Designing a minibinder for a TetR-like protein

The target is the TetR-like C-terminal domain-containing protein from Bacillus haynesii.

Target sequence: TGLYEATFIAMPDKDERLEEARERVLDLVLSVLKDYHLDDDSAIHAVRGLRSILHGFAALRQHDAFGLPYDVEESLDLTIRVFLKGIAVYQTE

Starting design: MTEEEKIAAYFVKITVIMMKDKGRSKEEIQEFIDAASEFTASQRKKIYDNIMNYLDGGTEEELLNN

A model of the two together, with the target as the first chain:
């Protein structure tokens, strides 16, 4: 189901308590995205965008792919702020 | 902290920023933090403390950088 998309921890072990927590987290995240006037489809796109940013930085860090002498955490913080400032772009016309 | 836990921590912090921006109550934000606590276990207290400071007038930058 679509509930796994709120899961941001790669765990081999799944139990009922963890699945319930994922459902609550997703419901709450989608609820706040609706406050930004995103319909159901657009809210899913926004969640996917945010997950992609976070996983992309994590993957690049794990592969030691940030070789320039600039603070990676600052880049991530700025990228998140750009995402939040542009959240209205996810709205459909 | 593992990369997975770092991802979870950022996800929680970003959601709290959105909730505060939209006027959600402290009680609603606390409920979200509790729901997400299974995913932030090794840094739960630190993340909670950072969020409380943010709600008490701290900056988004301070929240995201810690």

All structures and outcomes here are computed rather than measured, with each effect drawn from comparing predicted interfaces.

1. What does E38P do in the binder's second helix? It is expected to help, and becomes the running best. Glu38 lay against the target's Leu18, while proline only grazes Leu18 and Ala21. Elsewhere, the binder's Glu4 and Phe39 lose touch with the target's Ala10 and Ile9. These contacts don't explain the gain.

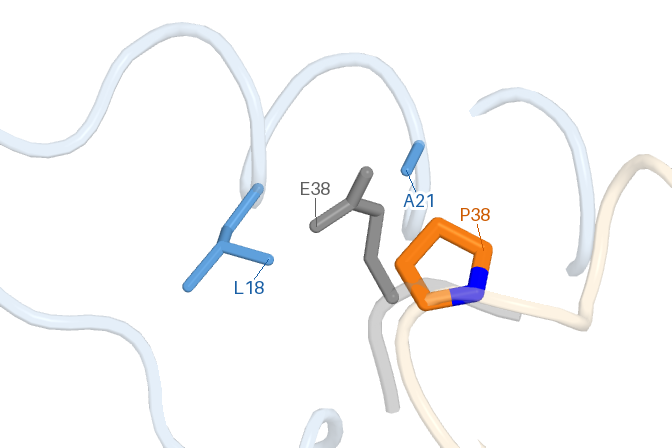
E38P beside the target's Leu18 and Ala21, with the old side chain gray, the new one orange and target residues blue. Each close-up shows one of several predicted models, with close polar atoms joined by dashes; some don't hold up in repeat predictions, and the text doesn't count them.

2. How do M19F and D21V fare, late in the first helix? The design ranks far worse, with no reliable binding pose. Met19 rested on the target's Val32, and Asp21 hydrogen-bonded to its Tyr36. Valine cannot make that bond and a rigid ring may fit poorly, but either could be responsible.

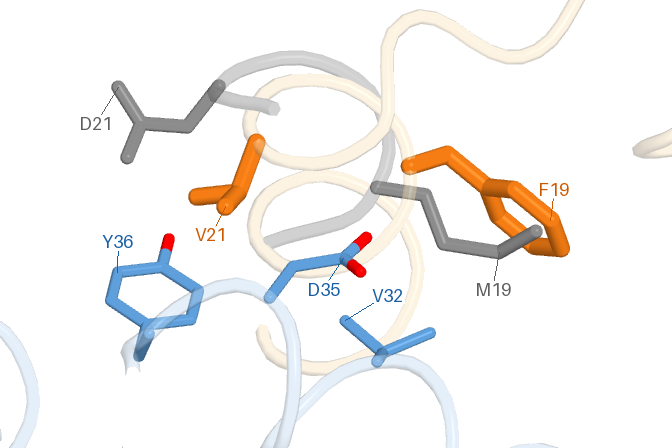
M19F and D21V laid onto the earlier pose, near the target's Val32, Asp35 and Tyr36.

3. What about Y10F in the first helix with A35L in the second? They are expected to hurt badly, leaving the binder's placement uncertain. Tyr10 touched the target's Leu54, Leu76 and Ile80 and hydrogen-bonded to Glu73. Phenylalanine lacks the hydroxyl for that bond, while leucine may be too bulky where Ala35 met the target's Arg24.

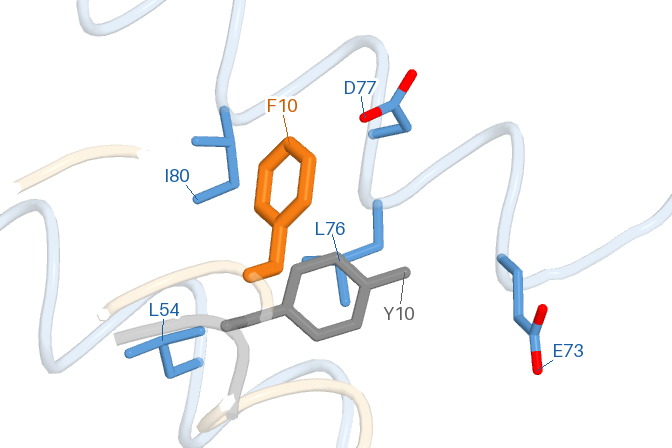
Y10F with the target's Leu54, Glu73, Leu76, Asp77 and Ile80.

4. What happens with F11Y in the first helix and L64I in the fourth? The pair ranks far worse. Tyr11 keeps the target's Leu50 and Leu54 but trades Val29 for Arg51, and Ile64 settles against Ile80, which leucine only brushed. The binder's Arg24, Phe32 and Phe39 also lose contacts. A hydroxyl may be unwelcome in this greasy patch, though L64I could share the blame.

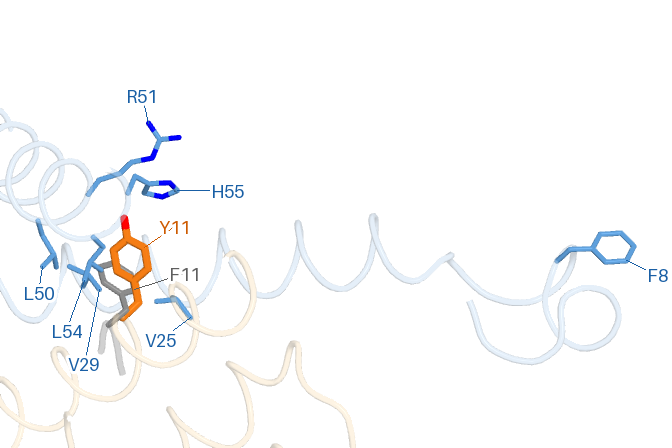
F11Y among target residues including Val29, Leu50, Arg51 and Leu54.

5. Does N50D, in the third helix, matter? The design ranks about the same and is not kept. Neither side chain has a lasting contact with the target, which probably explains why the new charge goes unnoticed.

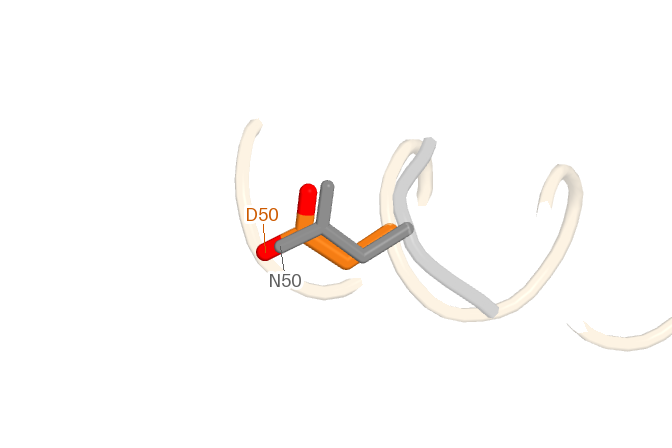
N50D, with no target residue close enough to draw.

6. Where do M19D in the first helix and N65Y in the fourth lead? To a far worse ranking, and no dependable pose. Aspartate replaces Met19's hydrophobic contact with the target's Val32 with a charge, a plausible cost. Asn65 only skimmed the target's Asp77, but a large ring there could also interfere.

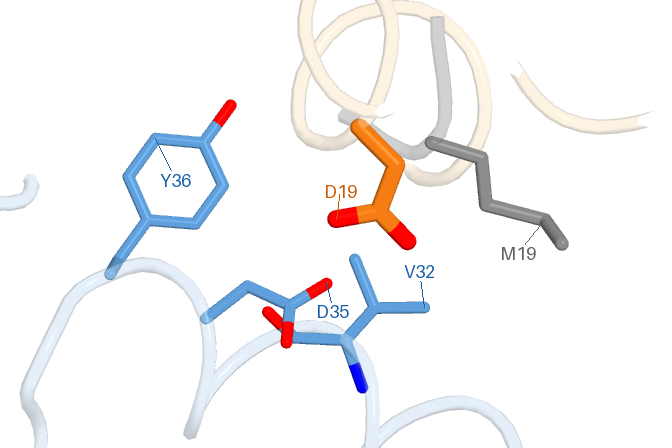
M19D laid onto the earlier pose, near the target's Val32, Asp35 and Tyr36.

7. What comes of E3K and E4D at the start of the first helix? They are expected to hurt greatly, and the prediction no longer settles on a pose. Glu3 formed a salt bridge with the target's Arg61, which lysine would repel. Glu4 had no consistent contact, making the charge reversal the likelier cause.

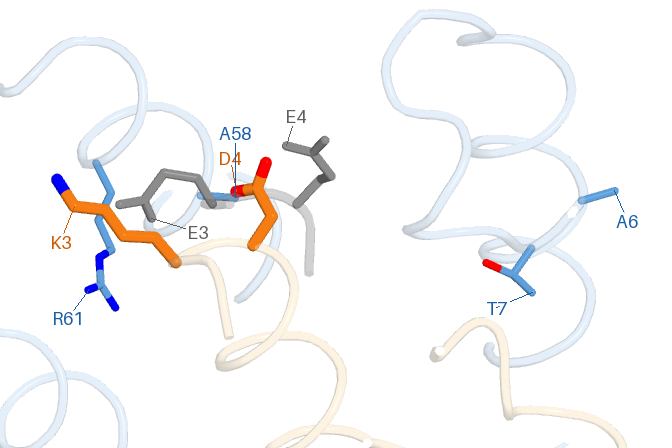
E3K and E4D near the target's Ala6, Thr7, Ala58 and Arg61.

8. What does M18A do on its own, in the first helix? It ranks far worse, with no convincing docking. Met18 reached the target's Val32, Leu33, Tyr36 and Leu84. Alanine's lone methyl group probably leaves that hydrophobic pocket unfilled.

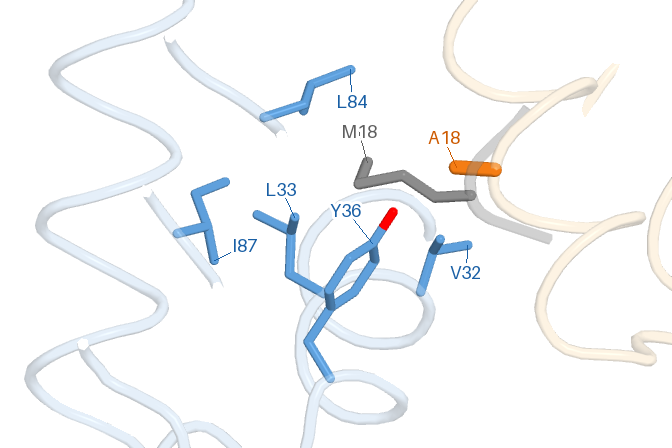
M18A facing the target's Val32, Leu33, Tyr36 and Leu84.

9. How about R24K in the binder's first loop and F32Q in its second helix? Together they are expected to hurt severely, and the pose becomes unreliable. The binder's Arg24 hydrogen-bonded to the backbone and side chain of the target's Ser31 and formed a salt bridge with Asp35. Lysine keeps the charge but has less scope for hydrogen bonding. Glutamine, meanwhile, is a polar substitute for a ring that covered the target's Leu28 and Val29. Either loss could matter.

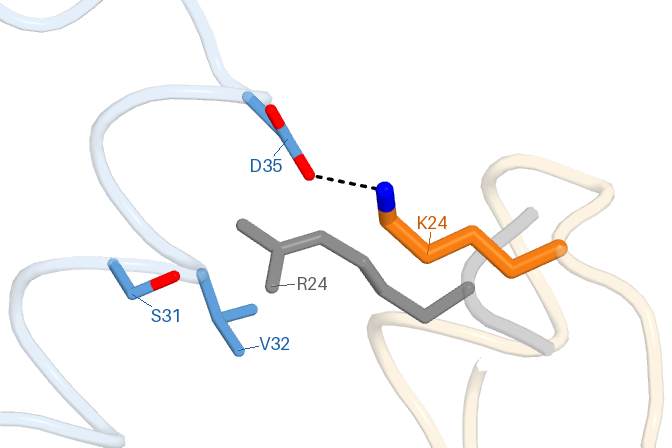
R24K beside the target's Ser31, Val32 and Asp35.

10. What is the effect of E3Y with I7G, both in the first helix? The ranking is far worse, and the binder finds no clear position. Tyrosine cannot replace Glu3's salt bridge to the target's Arg61. Glycine removes the side chain that met the target's Leu54, His55 and Ala58, and it also tends to loosen helices.

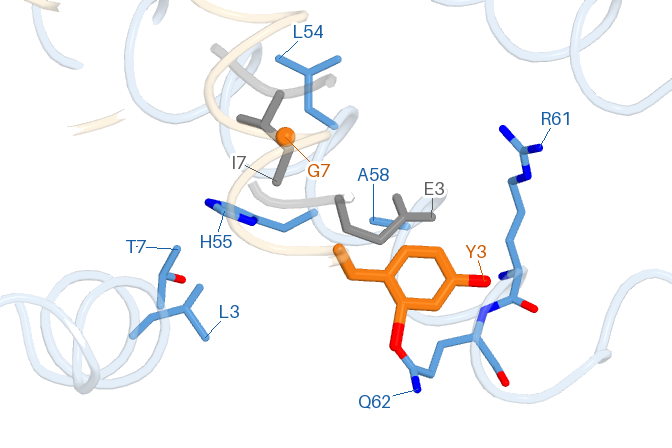
E3Y and I7G near target residues including Leu54, His55, Ala58 and Arg61.

11. And R24F alone, in the binder's loop? It too ranks far worse, without a trustworthy pose. Phenylalanine's ring can neither make arginine's hydrogen bonds to the target's Ser31 nor pair with Asp35. With only one mutation involved, this points to those polar links as an anchor.

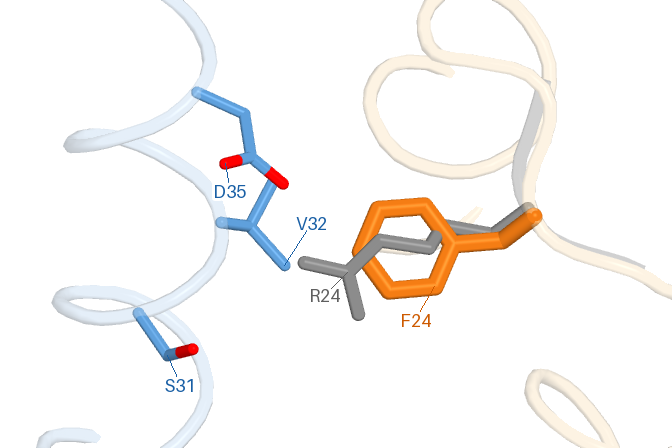
R24F beside the target's Ser31, Val32 and Asp35.

12. What follows from P38L in the second helix and A41S in the loop after it? They are expected to hurt a great deal. Like proline, leucine only grazes the target's Leu18 and Ala21, and position 41 stays clear of the target. The binder's Phe32 even gains a contact with the target's Val25. The cause may lie in the binder's own shape, since the contacts don't reveal it.

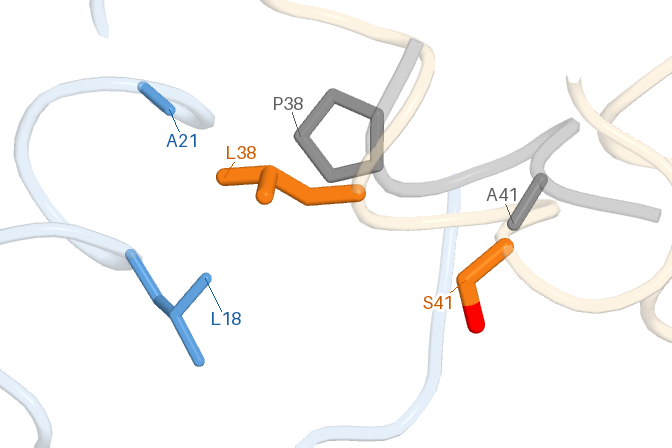
P38L and A41S, with the target's Leu18 and Ala21.

13. How do Y10K and I14A play out, a turn apart in the first helix? The design ranks better and becomes the running best. Lys10 gives up the target's Leu76 but keeps Leu54 and Ile80, and forms salt bridges with Glu73 and Asp77. Its long chain and charged tip seem suited to a greasy surface with an acidic rim. Ala14 retains the target's Leu50 while releasing Ile80 and Leu84. The binder's Glu60 now pairs with the target's Arg81 and Leu64 leans on Asp77 and Arg81, although Phe39 loses Ala21 and Arg22. Neither mutation can be credited alone.

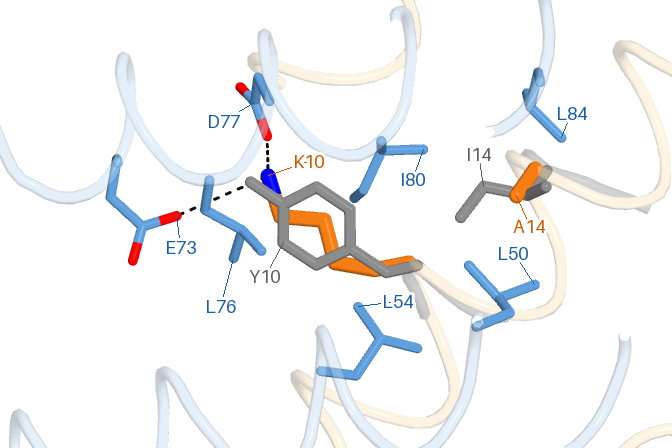
Y10K and I14A with target residues including Leu50, Leu54, Glu73, Asp77 and Ile80.

14. What do I7L and K10V make of that same helix? They rank far worse. Leu7 holds the target's Leu54 and Ala58 but misses His55. Val10 still touches the target's Leu54 and Ile80, yet both salt bridges are gone. The binder's Ala14 loses the target's Leu50, and its Glu61 comes near the like-charged Asp77. As in design 3, removing position 10's polar tip is a likely contributor.

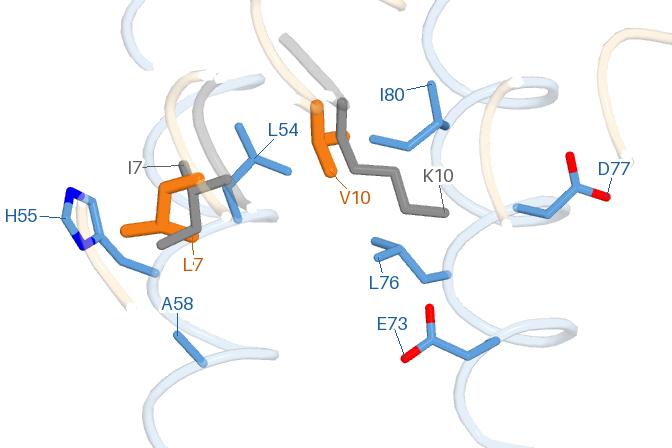
I7L and K10V with target residues including Leu54, His55, Ala58, Glu73 and Asp77.

15. What if I7G is paired with L64Y in the fourth helix? The combination is expected to hurt. Gly7 loses the target's His55 and Ala58 and only skims Leu54, while Tyr64 meets the same Asp77, Ile80 and Arg81 as leucine did. Elsewhere the binder's Glu3 and Lys10 gain contacts, but Ala14 loses the target's Leu50 and Lys6 approaches its like-charged Arg61. The missing isoleucine is the likelier culprit.

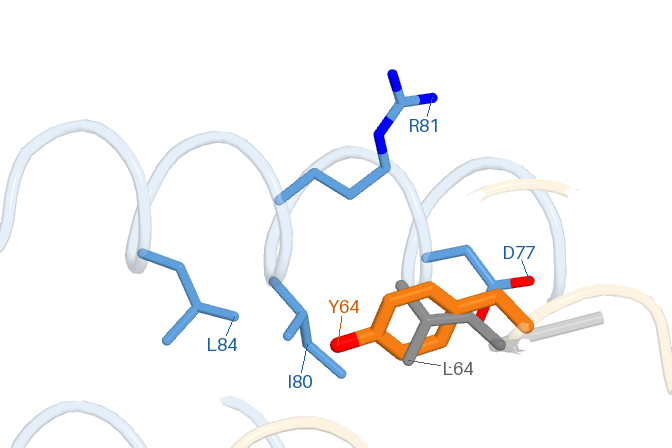
L64Y against the target's Asp77, Ile80, Arg81 and Leu84.

16. What do T15I and M18L bring to the first helix? This design ranks better and becomes the running best. Thr15 touched the target's Val29, and the greasier isoleucine reaches Val32 too. The binder's Leu18 gives up the target's Val32 and Leu33 but keeps Tyr36 and Leu84, adding a backbone hydrogen bond to Tyr36. Phe39 also gains the target's Leu18, Ala21 and Arg22. The two mutations may share out the hydrophobic surface more effectively, though their effects can't be separated.

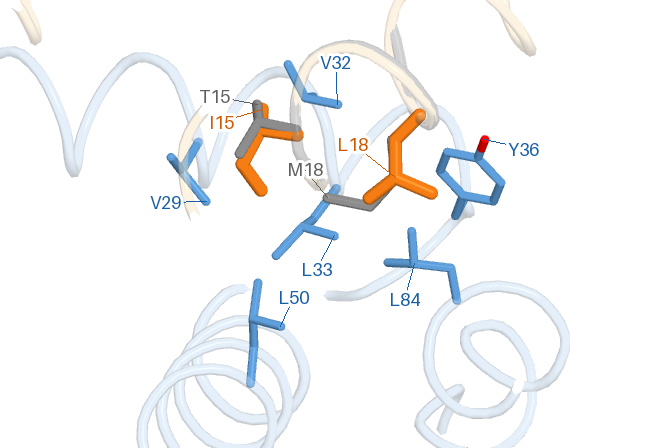
T15I and M18L with target residues including Val29, Val32, Leu33, Tyr36 and Leu84.

Design 16 is the overall best. It carries Y10K, I14A, T15I, M18L and E38P, has a confidently predicted interface, and ranks far better than the start.

Final design: MTEEEKIAAKFVKAIVILMKDKGRSKEEIQEFIDAASPFTASQRKKIYDNIMNYLDGGTEEELLNN

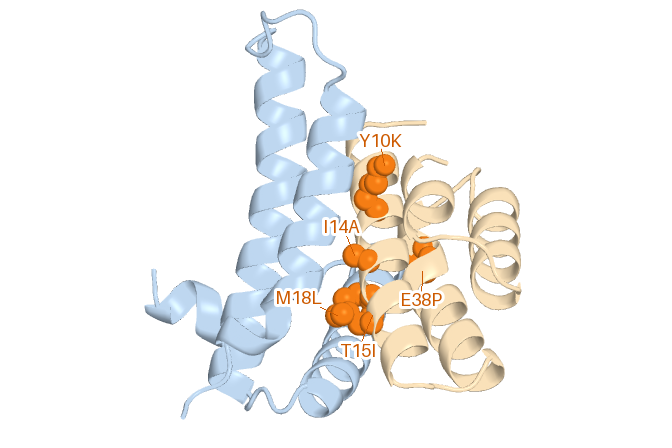
The final complex, with the target pale blue, the binder pale orange and side chains that differ from the start as orange spheres.

For this target, the predictions favor a first helix with a hydrophobic face. The binder's Ile7 and Phe11 cover the area around the target's Leu54, Ile15 and Met19 meet Val32, and position 18 needs a sizeable nonpolar side chain for Tyr36 and Leu84. Small alanine suffices at 14 alongside Lys10. In the second helix, Phe32 and Phe39 extend the hydrophobic contact, and proline is favored at 38 for reasons that remain unclear.

Around that core, the predictions favor complementary polar groups: the binder's Glu3 for the target's Arg61, Lys10 for Glu73 and Asp77, Asp21 for Tyr36, Arg24 for Ser31 and Asp35, and Glu60 for Arg81. The clearest things to avoid are alanine at binder position 18 and phenylalanine at 24, each tested alone. Paired mutations also argue, less directly, against glycine at 7, a purely nonpolar residue at 10, losing the acid at 3 or 21, and polar replacements at 11, 19 or 32.